Side-chain replacements in a minibinder against a ribonuclease P protein

The site on the ribonuclease P protein component from Flavobacteriales poses a problem of mixed chemistry. A helix and neighboring strands present nonpolar side chains amid many lysines and arginines, so a binder must cover an oily surface while accommodating charges that are costly to remove from water. The binder here is a helical protein of 80 residues.

Target sequence: MSATFGKDEKLKSRKAIERLFTDSRSYSVYPLRIVYRVSEQEKNQFAVSVSKKRFKLAVDRNKMKRRIREAYRLNKTLLDNSPLRYEMMVIYLSKDKNSFLEIEKAMQVILKKLVSVSNAH

Starting binder: DPGLTKEEKKARFLRALRNFFVRAFGEKDGNALLNEFKAAGKVAKSREDLFNRMKPIFDDYGIDEDILRFIADKWWDTFQ

Structure prediction before any mutation:
């Protein structure tokens, strides 16, 4: 079940969203950017943004959101190498329909980065 | 926060929201998004009216609806 993306992993807590606004960091690995913070809850929370500036058609935006969510779902167990949980929003930076493999590679680098920053100390 | 005036709460909220939008979308797009939200807030007549005016931005920036609902509700409660 570690590869599933349930409702309780969706970033929806009002307090978590507010804290992401006031106390977060960003990191970019093209074609992705992540805005994140260490969660006060014992769970990871994840959201995706694909703007109209990248794709005019909603069907294309939703396609890219699905690719990003799938890349996260299949790789989120990399975060198990950290004792911390995270609140995360991933933003798609490209105007191209990057392949799943390209998006997955960037996602893996991002998730490993979160773990390495948290373990430094 | 019981120690803050209404104007201080407004300024604090707007600063946090701007910083988040800039962090996510960059300075140009982040400031533009904030201005769209300010325009909606200026004319909205109820909590639901504010949400409905902000909702088209949902598709333009791909903001998750739960995040948008939070922003709209917090905006209304802060500026009311």

Every structure and every effect on binding below comes from computation, not experiment. Each round makes replacements in the template, meaning the best design so far, and is judged against it.

Round 1. The replacements are F20L and Y61I. Binder F20, in helix 1, lies against target L20, F21, V35 and M89. Binder Y61, in helix 3, touches target K53 and hydrogen-bonds through its backbone to target S49. With both replacements, the complex is predicted to be less stable. The leucine reaches only target F21, and the isoleucine keeps only the backbone bond, although binder I63 now meets target S49. Lost packing at either position may be responsible.

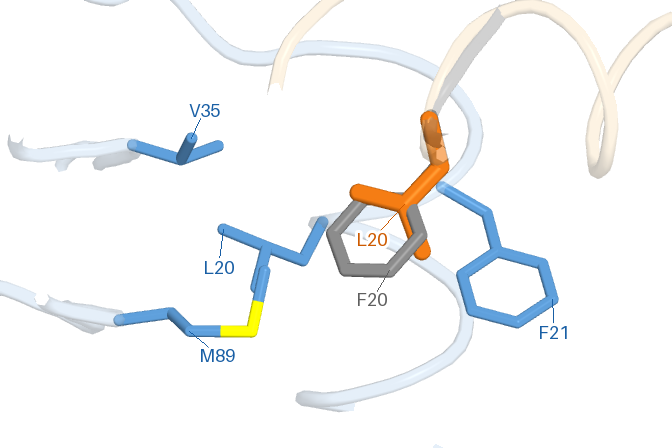
Binder F20L beside target L20, F21, V35 and M89, with the old side chain gray, the new one orange and target residues blue. Throughout, dashed lines are the polar contacts of just the one model drawn; some don't hold up in repeat predictions, and the text doesn't count them.

Round 2. G62N changes a loop glycine that grazes target residues 48 to 51 and K65, while I67V shortens a helix 4 side chain resting on target I17 and F21. Under this pair, computed affinity goes down. The asparagine hydrogen-bonds to target N62 and, through its backbone, to target K65, and the valine keeps both partners. The new bonds may not repay the loss of glycine's flexibility or of isoleucine's bulk.

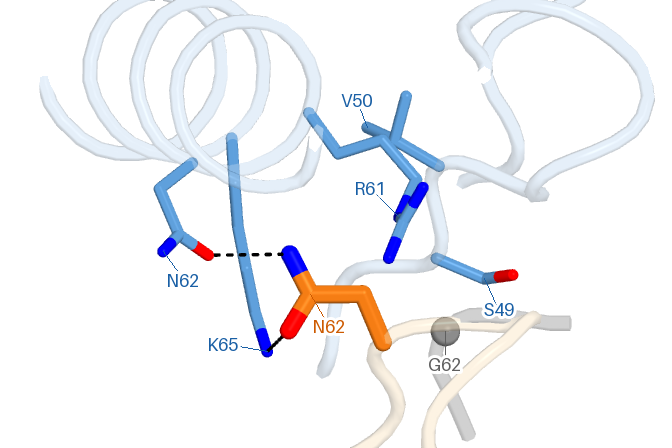
Binder G62N with target S49, V50, R61, N62 and K65.

Round 3. A16I is paired with D66Q. Binder A16, in helix 1, scarcely reaches target F21 and T22, and binder D66, in helix 4, leans on target K12. The variant's affinity is estimated to be close to the template's. The isoleucine settles against target F21 and T22, but the glutamine only brushes target K12 and I17, and binder F20 loses target V35. Small gains and losses may cancel.

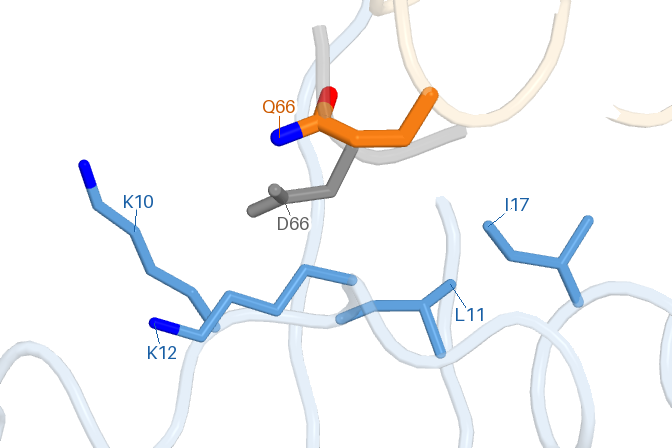
Binder D66Q with target K10, L11, K12 and I17.

Round 4. This round combines A24E with G62Y at the loop glycine. Binder A24, in helix 1, touches target I91 and makes a backbone hydrogen bond to target R33. Bearing both replacements, the binder is expected to bind far less strongly. No reliable pose emerges, so contacts cannot explain the result. A charge beside a nonpolar strand residue and a large ring in a tight loop are both plausible causes.

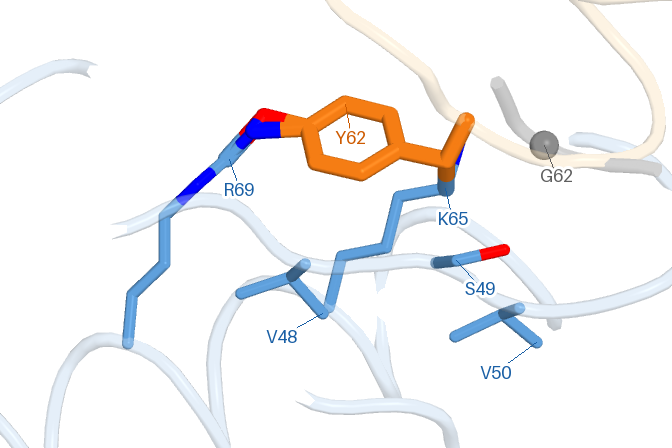
Binder G62Y with target V48, S49, V50, K65 and R69.

Round 5. L17S and D64E are made in the still unchanged starting design. Binder L17, in helix 1, contacts target F21, and loop residue D64 forms a salt bridge with target K10. The prediction is that the pair strengthens binding. The serine still touches target F21, while the glutamate lies against target A47, hydrogen-bonds to the backbone of target V48 and pairs with target R69. Its extra methylene probably brings these partners within reach, though neither replacement is tested alone. Both enter the template.

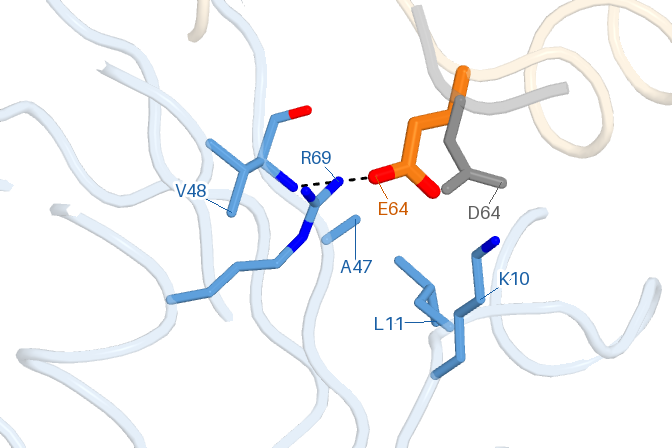
Binder D64E with target K10, L11, A47, V48 and R69.

Round 6. The replacements are A16L and D73R. Binder A16 now touches target F21, and binder D73, in helix 4, forms a salt bridge with target R14. According to the model, the pair likely has no effect on binding. The leucine adds target T22, while the arginine stays against target R14 despite their like charges. Either the effects offset each other or both are small, and the template stands.

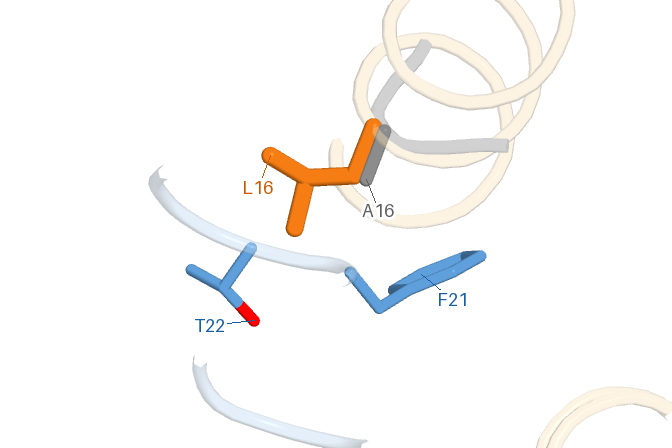
Binder A16L with target F21 and T22.

Round 7. F70R alone replaces a helix 4 ring that covers target I17, E18 and F21. If the binder acquires it, the modelled complex becomes less stable. The arginine lies along target R14 and I17 and hydrogen-bonds to the backbone of target K12. Binder F21 gains contact with target F21 as binder A16 loses it, and the salt bridges from binder D73 and K74 disappear. The ring seems to seat this helix in a way a flexible cation cannot.

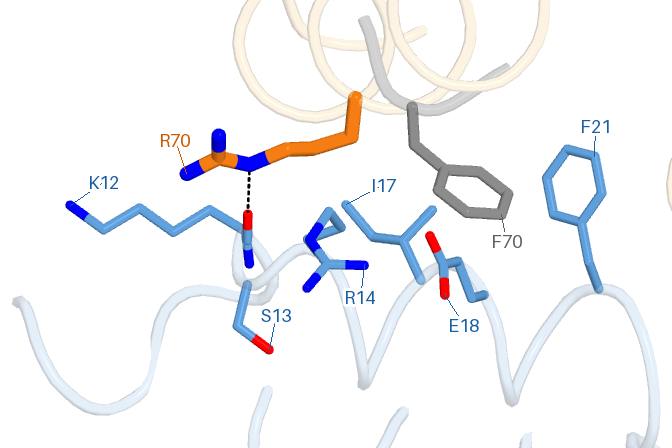
Binder F70R with target K12, R14, I17, E18 and F21.

Round 8. F13I and R23L both fall in helix 1. Binder F13 touches target F21, while binder R23 runs along target S24, R25 and S26 and hydrogen-bonds to the first of these. Under these replacements, predicted affinity holds steady. The isoleucine hardly reaches target F21, and the leucine keeps the packing without the hydrogen bonds, which suggests that those bonds add little. Neither replacement is kept.

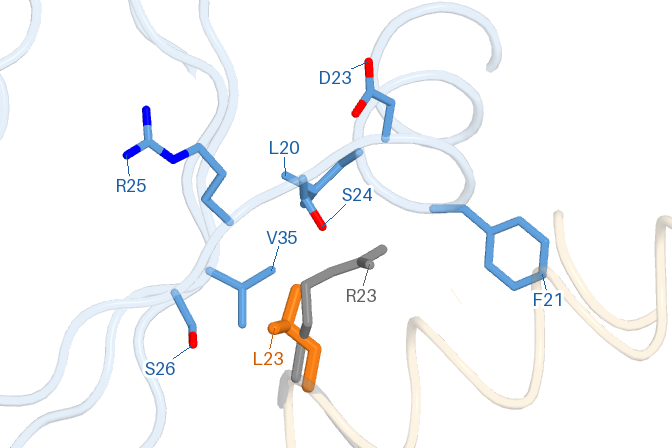
Binder R23L with target S24, R25, S26 and V35.

Round 9. Y61A removes the ring beside target K53, and I71M changes a helix 4 residue resting on target F21. The variant's estimated affinity is about that of the template, which is retained. The alanine preserves the backbone bond to target S49, and the methionine still meets target F21. Binder position 61 appears to work mainly through its backbone.

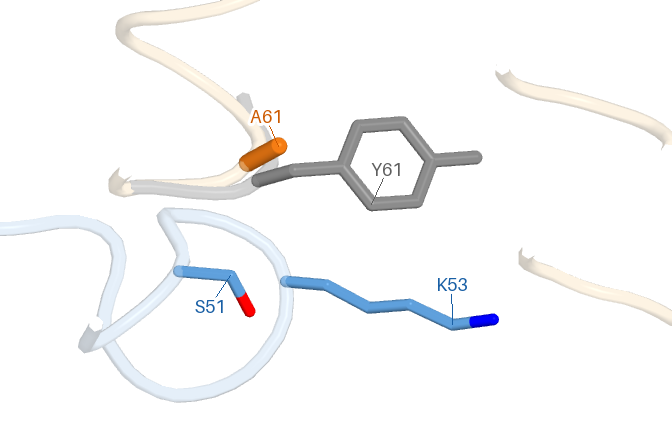
Binder Y61A with target S51 and K53.

Round 10. F13Y is combined with F20L. Both original rings contact target F21, and binder F20 also reaches target L20 and M89. Carrying these replacements, the binder is predicted to hold the target less strongly. The tyrosine keeps its contact, but the leucine again reaches only target F21. Together with round 1, this points to lost coverage at binder position 20, without isolating it.

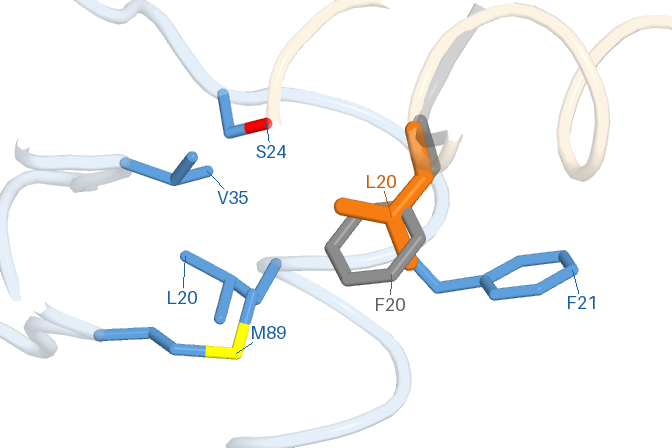
Binder F20L with target L20, F21, S24, V35 and M89.

Round 11. D66P alone replaces the aspartate that leans on target K12 near the start of binder helix 4. The expectation is that it strengthens binding. Proline touches the same lysine, so the contacts offer no explanation. Proline often suits the first turn of a helix, and may hold the backbone here in its bound shape. D66P joins the template.

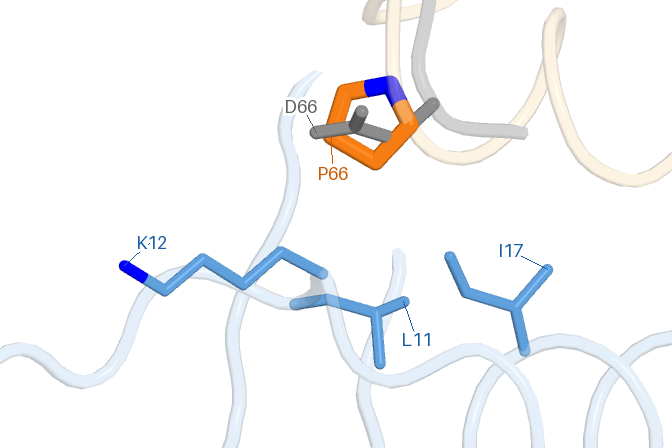
Binder D66P with target L11, K12 and I17.

Round 12. A16L, F37V and I63L are made together. Binder A16 touches target F21, whereas binder F37, in helix 2, and I63, in the loop, have no consistent target contact. By the model's account, the trio likely enhances binding. Binder L16 spans target F21 and T22, binder L63 reaches target M89, and the valine stays off the interface. Binder S17 and F70 pick up target F21 and R14 respectively, while binder E64 keeps only its salt bridge. Broader nonpolar coverage is a plausible cause, but no single replacement can be credited. All three are carried forward.

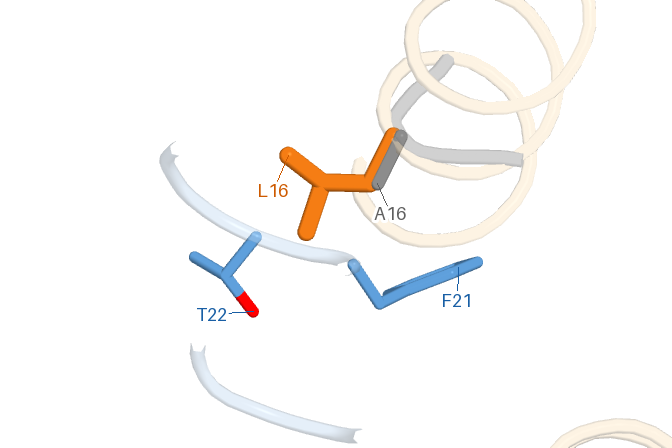
Binder A16L beside target F21 and T22.

Round 13. E64R reverses the charge paired with target R69, and F70Y adds a hydroxyl to the ring lying on target R14, I17, E18 and F21. With both in place, the complex is computed to be less stable. The arginine trades the salt bridge for a hydrogen bond to the backbone of target L11. The tyrosine keeps the ring's partners, but binder K74 loses target E18 and the contacts of binder R23 shift. A cation probably suits this basic patch poorly, though the hydroxyl may share the blame.

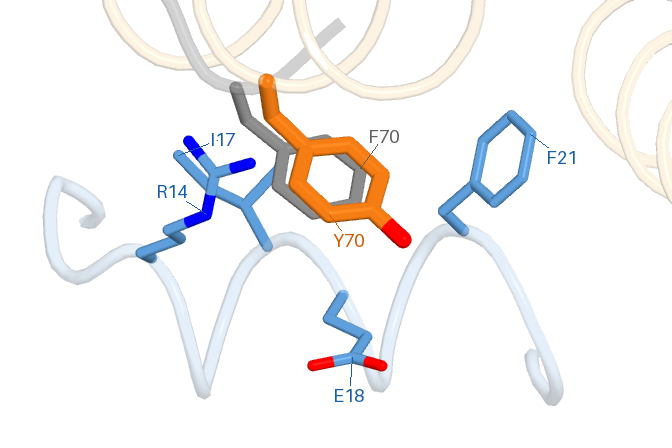
Binder F70Y with target R14, I17, E18 and F21.

Round 14. G62M alone puts a side chain on the loop residue skimming target residues 48 to 51. Under G62M, modelled affinity drops. The methionine gains contact with target V50 and R61, evidently to no net benefit. Since the asparagine and tyrosine variants also fall behind, the loop may need glycine's small size or its unusual backbone angles.

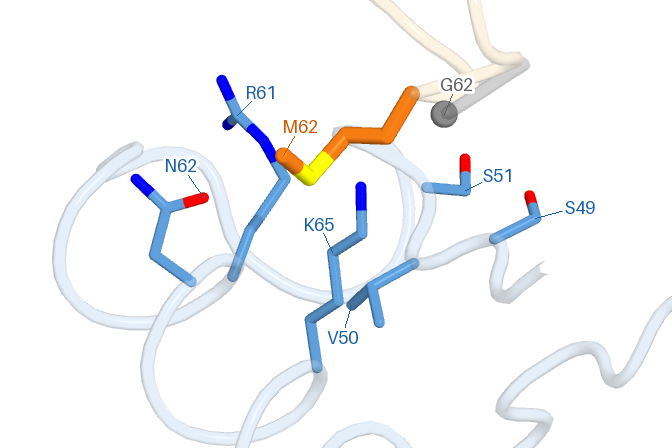
Binder G62M with target S49, V50, S51 and R61.

Round 15. F13L changes a ring touching target F21, and L68Q changes a helix 4 residue with no lasting target contact. This variant's affinity is estimated to be higher than the template's. The leucine still meets target F21, the glutamine stays off the target, and binder E64 regains target A47 and the backbone of target V48. The effect may be an indirect adjustment in how the binder sits. Both replacements pass into the template.

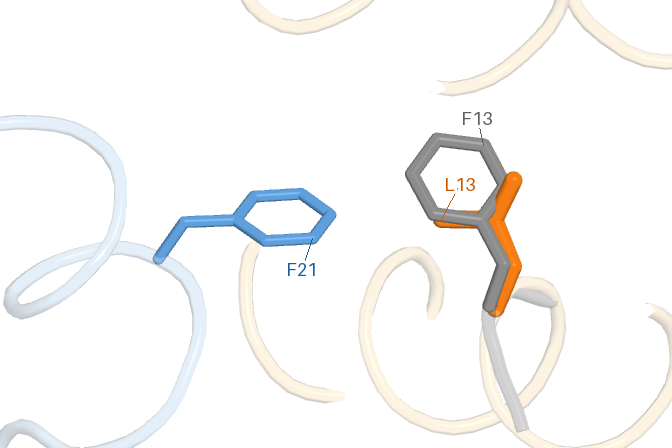
Binder F13L with target F21.

Round 16. Y61F removes the hydroxyl from the ring beside target K53, and K74L replaces the helix 4 lysine paired with target E18. Bearing both, the binder is predicted to bind with unchanged strength. The phenylalanine keeps only the backbone bond to target S49. The leucine meets target F21, and the salt bridges from binder positions 73 and 74 are lost. These pairs may be worth little, or the new packing may compensate. The template stands.

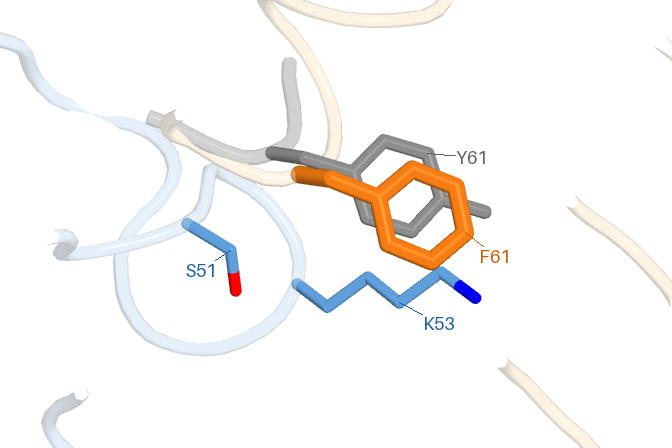
Binder Y61F with target S51 and K53.

Round 17. The replacements are F20W, F25K and D60L. Binder F20 covers target L20, F21 and M89, and binder F25, also in helix 1, rests on target I91. Binder D60, in helix 3, bonds backbone to backbone with target K52. The prediction is that this set greatly weakens binding. The tryptophan keeps target F21 and M89 and hydrogen-bonds to the backbone of target L20. The lysine and the backbone of binder G62 bond to target S49, and the leucine engages target K52 and K53. However, binder L16 and S17 lose target F21, and binder D29 loses target K53. The larger ring may displace helix 1, and lysine is probably a poor substitute for nonpolar cover.

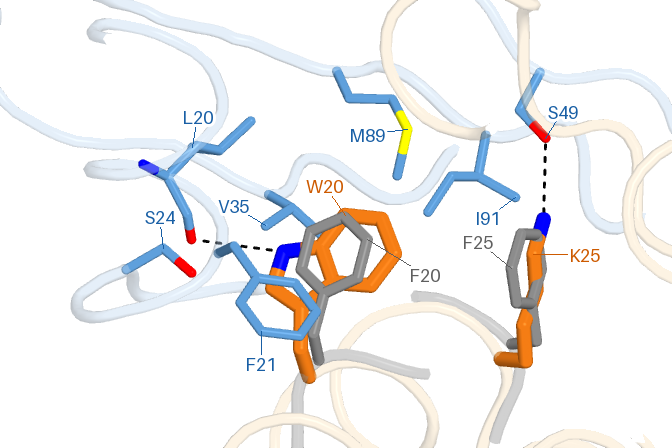
Binder F20W and F25K with target L20, F21, S49, M89 and I91.

Round 18. F20L, F25N and E64D shrink the same two rings and the glutamate that engages target A47, V48 and R69. From what the model says, they likely diminish binding by a large margin. The leucine retains only target F21, the asparagine leaves target I91 and grazes target R33, and the aspartate loses the salt bridge and hardly reaches target A47 and V48. A new backbone bond from binder G62 to target S49 apparently cannot offset these combined losses.

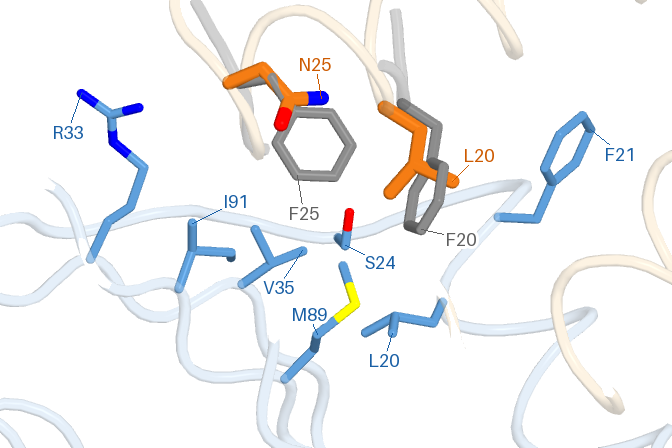
Binder F20L and F25N with target L20, F21, R33, M89 and I91.

The best design overall is the template from round 15, which carries F13L, A16L, L17S, F37V, I63L, D64E, D66P and L68Q. It is predicted to bind far better than the starting design, and its interface is modelled with confidence.

Final binder: DPGLTKEEKKARLLRLSRNFFVRAFGEKDGNALLNEVKAAGKVAKSREDLFNRMKPIFDDYGLEEPIQRFIADKWWDTFQ

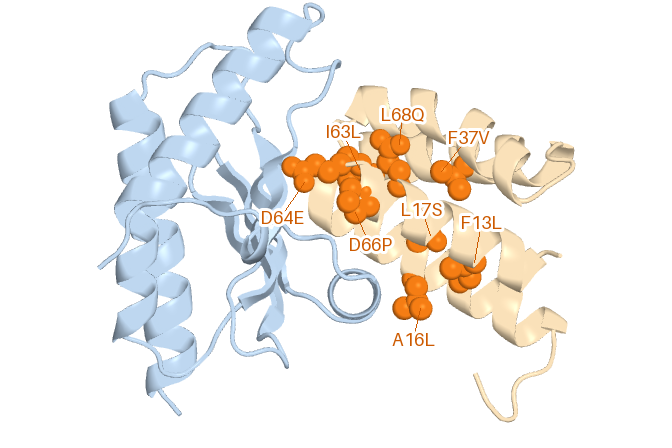
The final complex, with the target pale blue, the binder pale orange and side chains that differ from the start as orange spheres.

The predictions favor a binder that surrounds target F21 with nonpolar side chains and extends that cover to target I17, M89 and I91. Phenylalanines at binder positions 20 and 70, and probably 25, appear to carry the interface, supported by leucines at 13, 16 and 63 and isoleucines at 67 and 71. In and just after the binder's loop, they favor glycine at 62, a glutamate at 64 long enough to reach target R69, and proline at 66. Binder positions 60 and 61 supply backbone hydrogen bonds, while the side chains at 23, 61, 73 and 74 seem tolerant of change. Most of these preferences are inferred from combined replacements. The clearest things to avoid in the binder are arginine at 70 and a side chain at 62, followed by leucine or tryptophan at 20, polar residues at 25, and a shorter or positively charged residue at 64.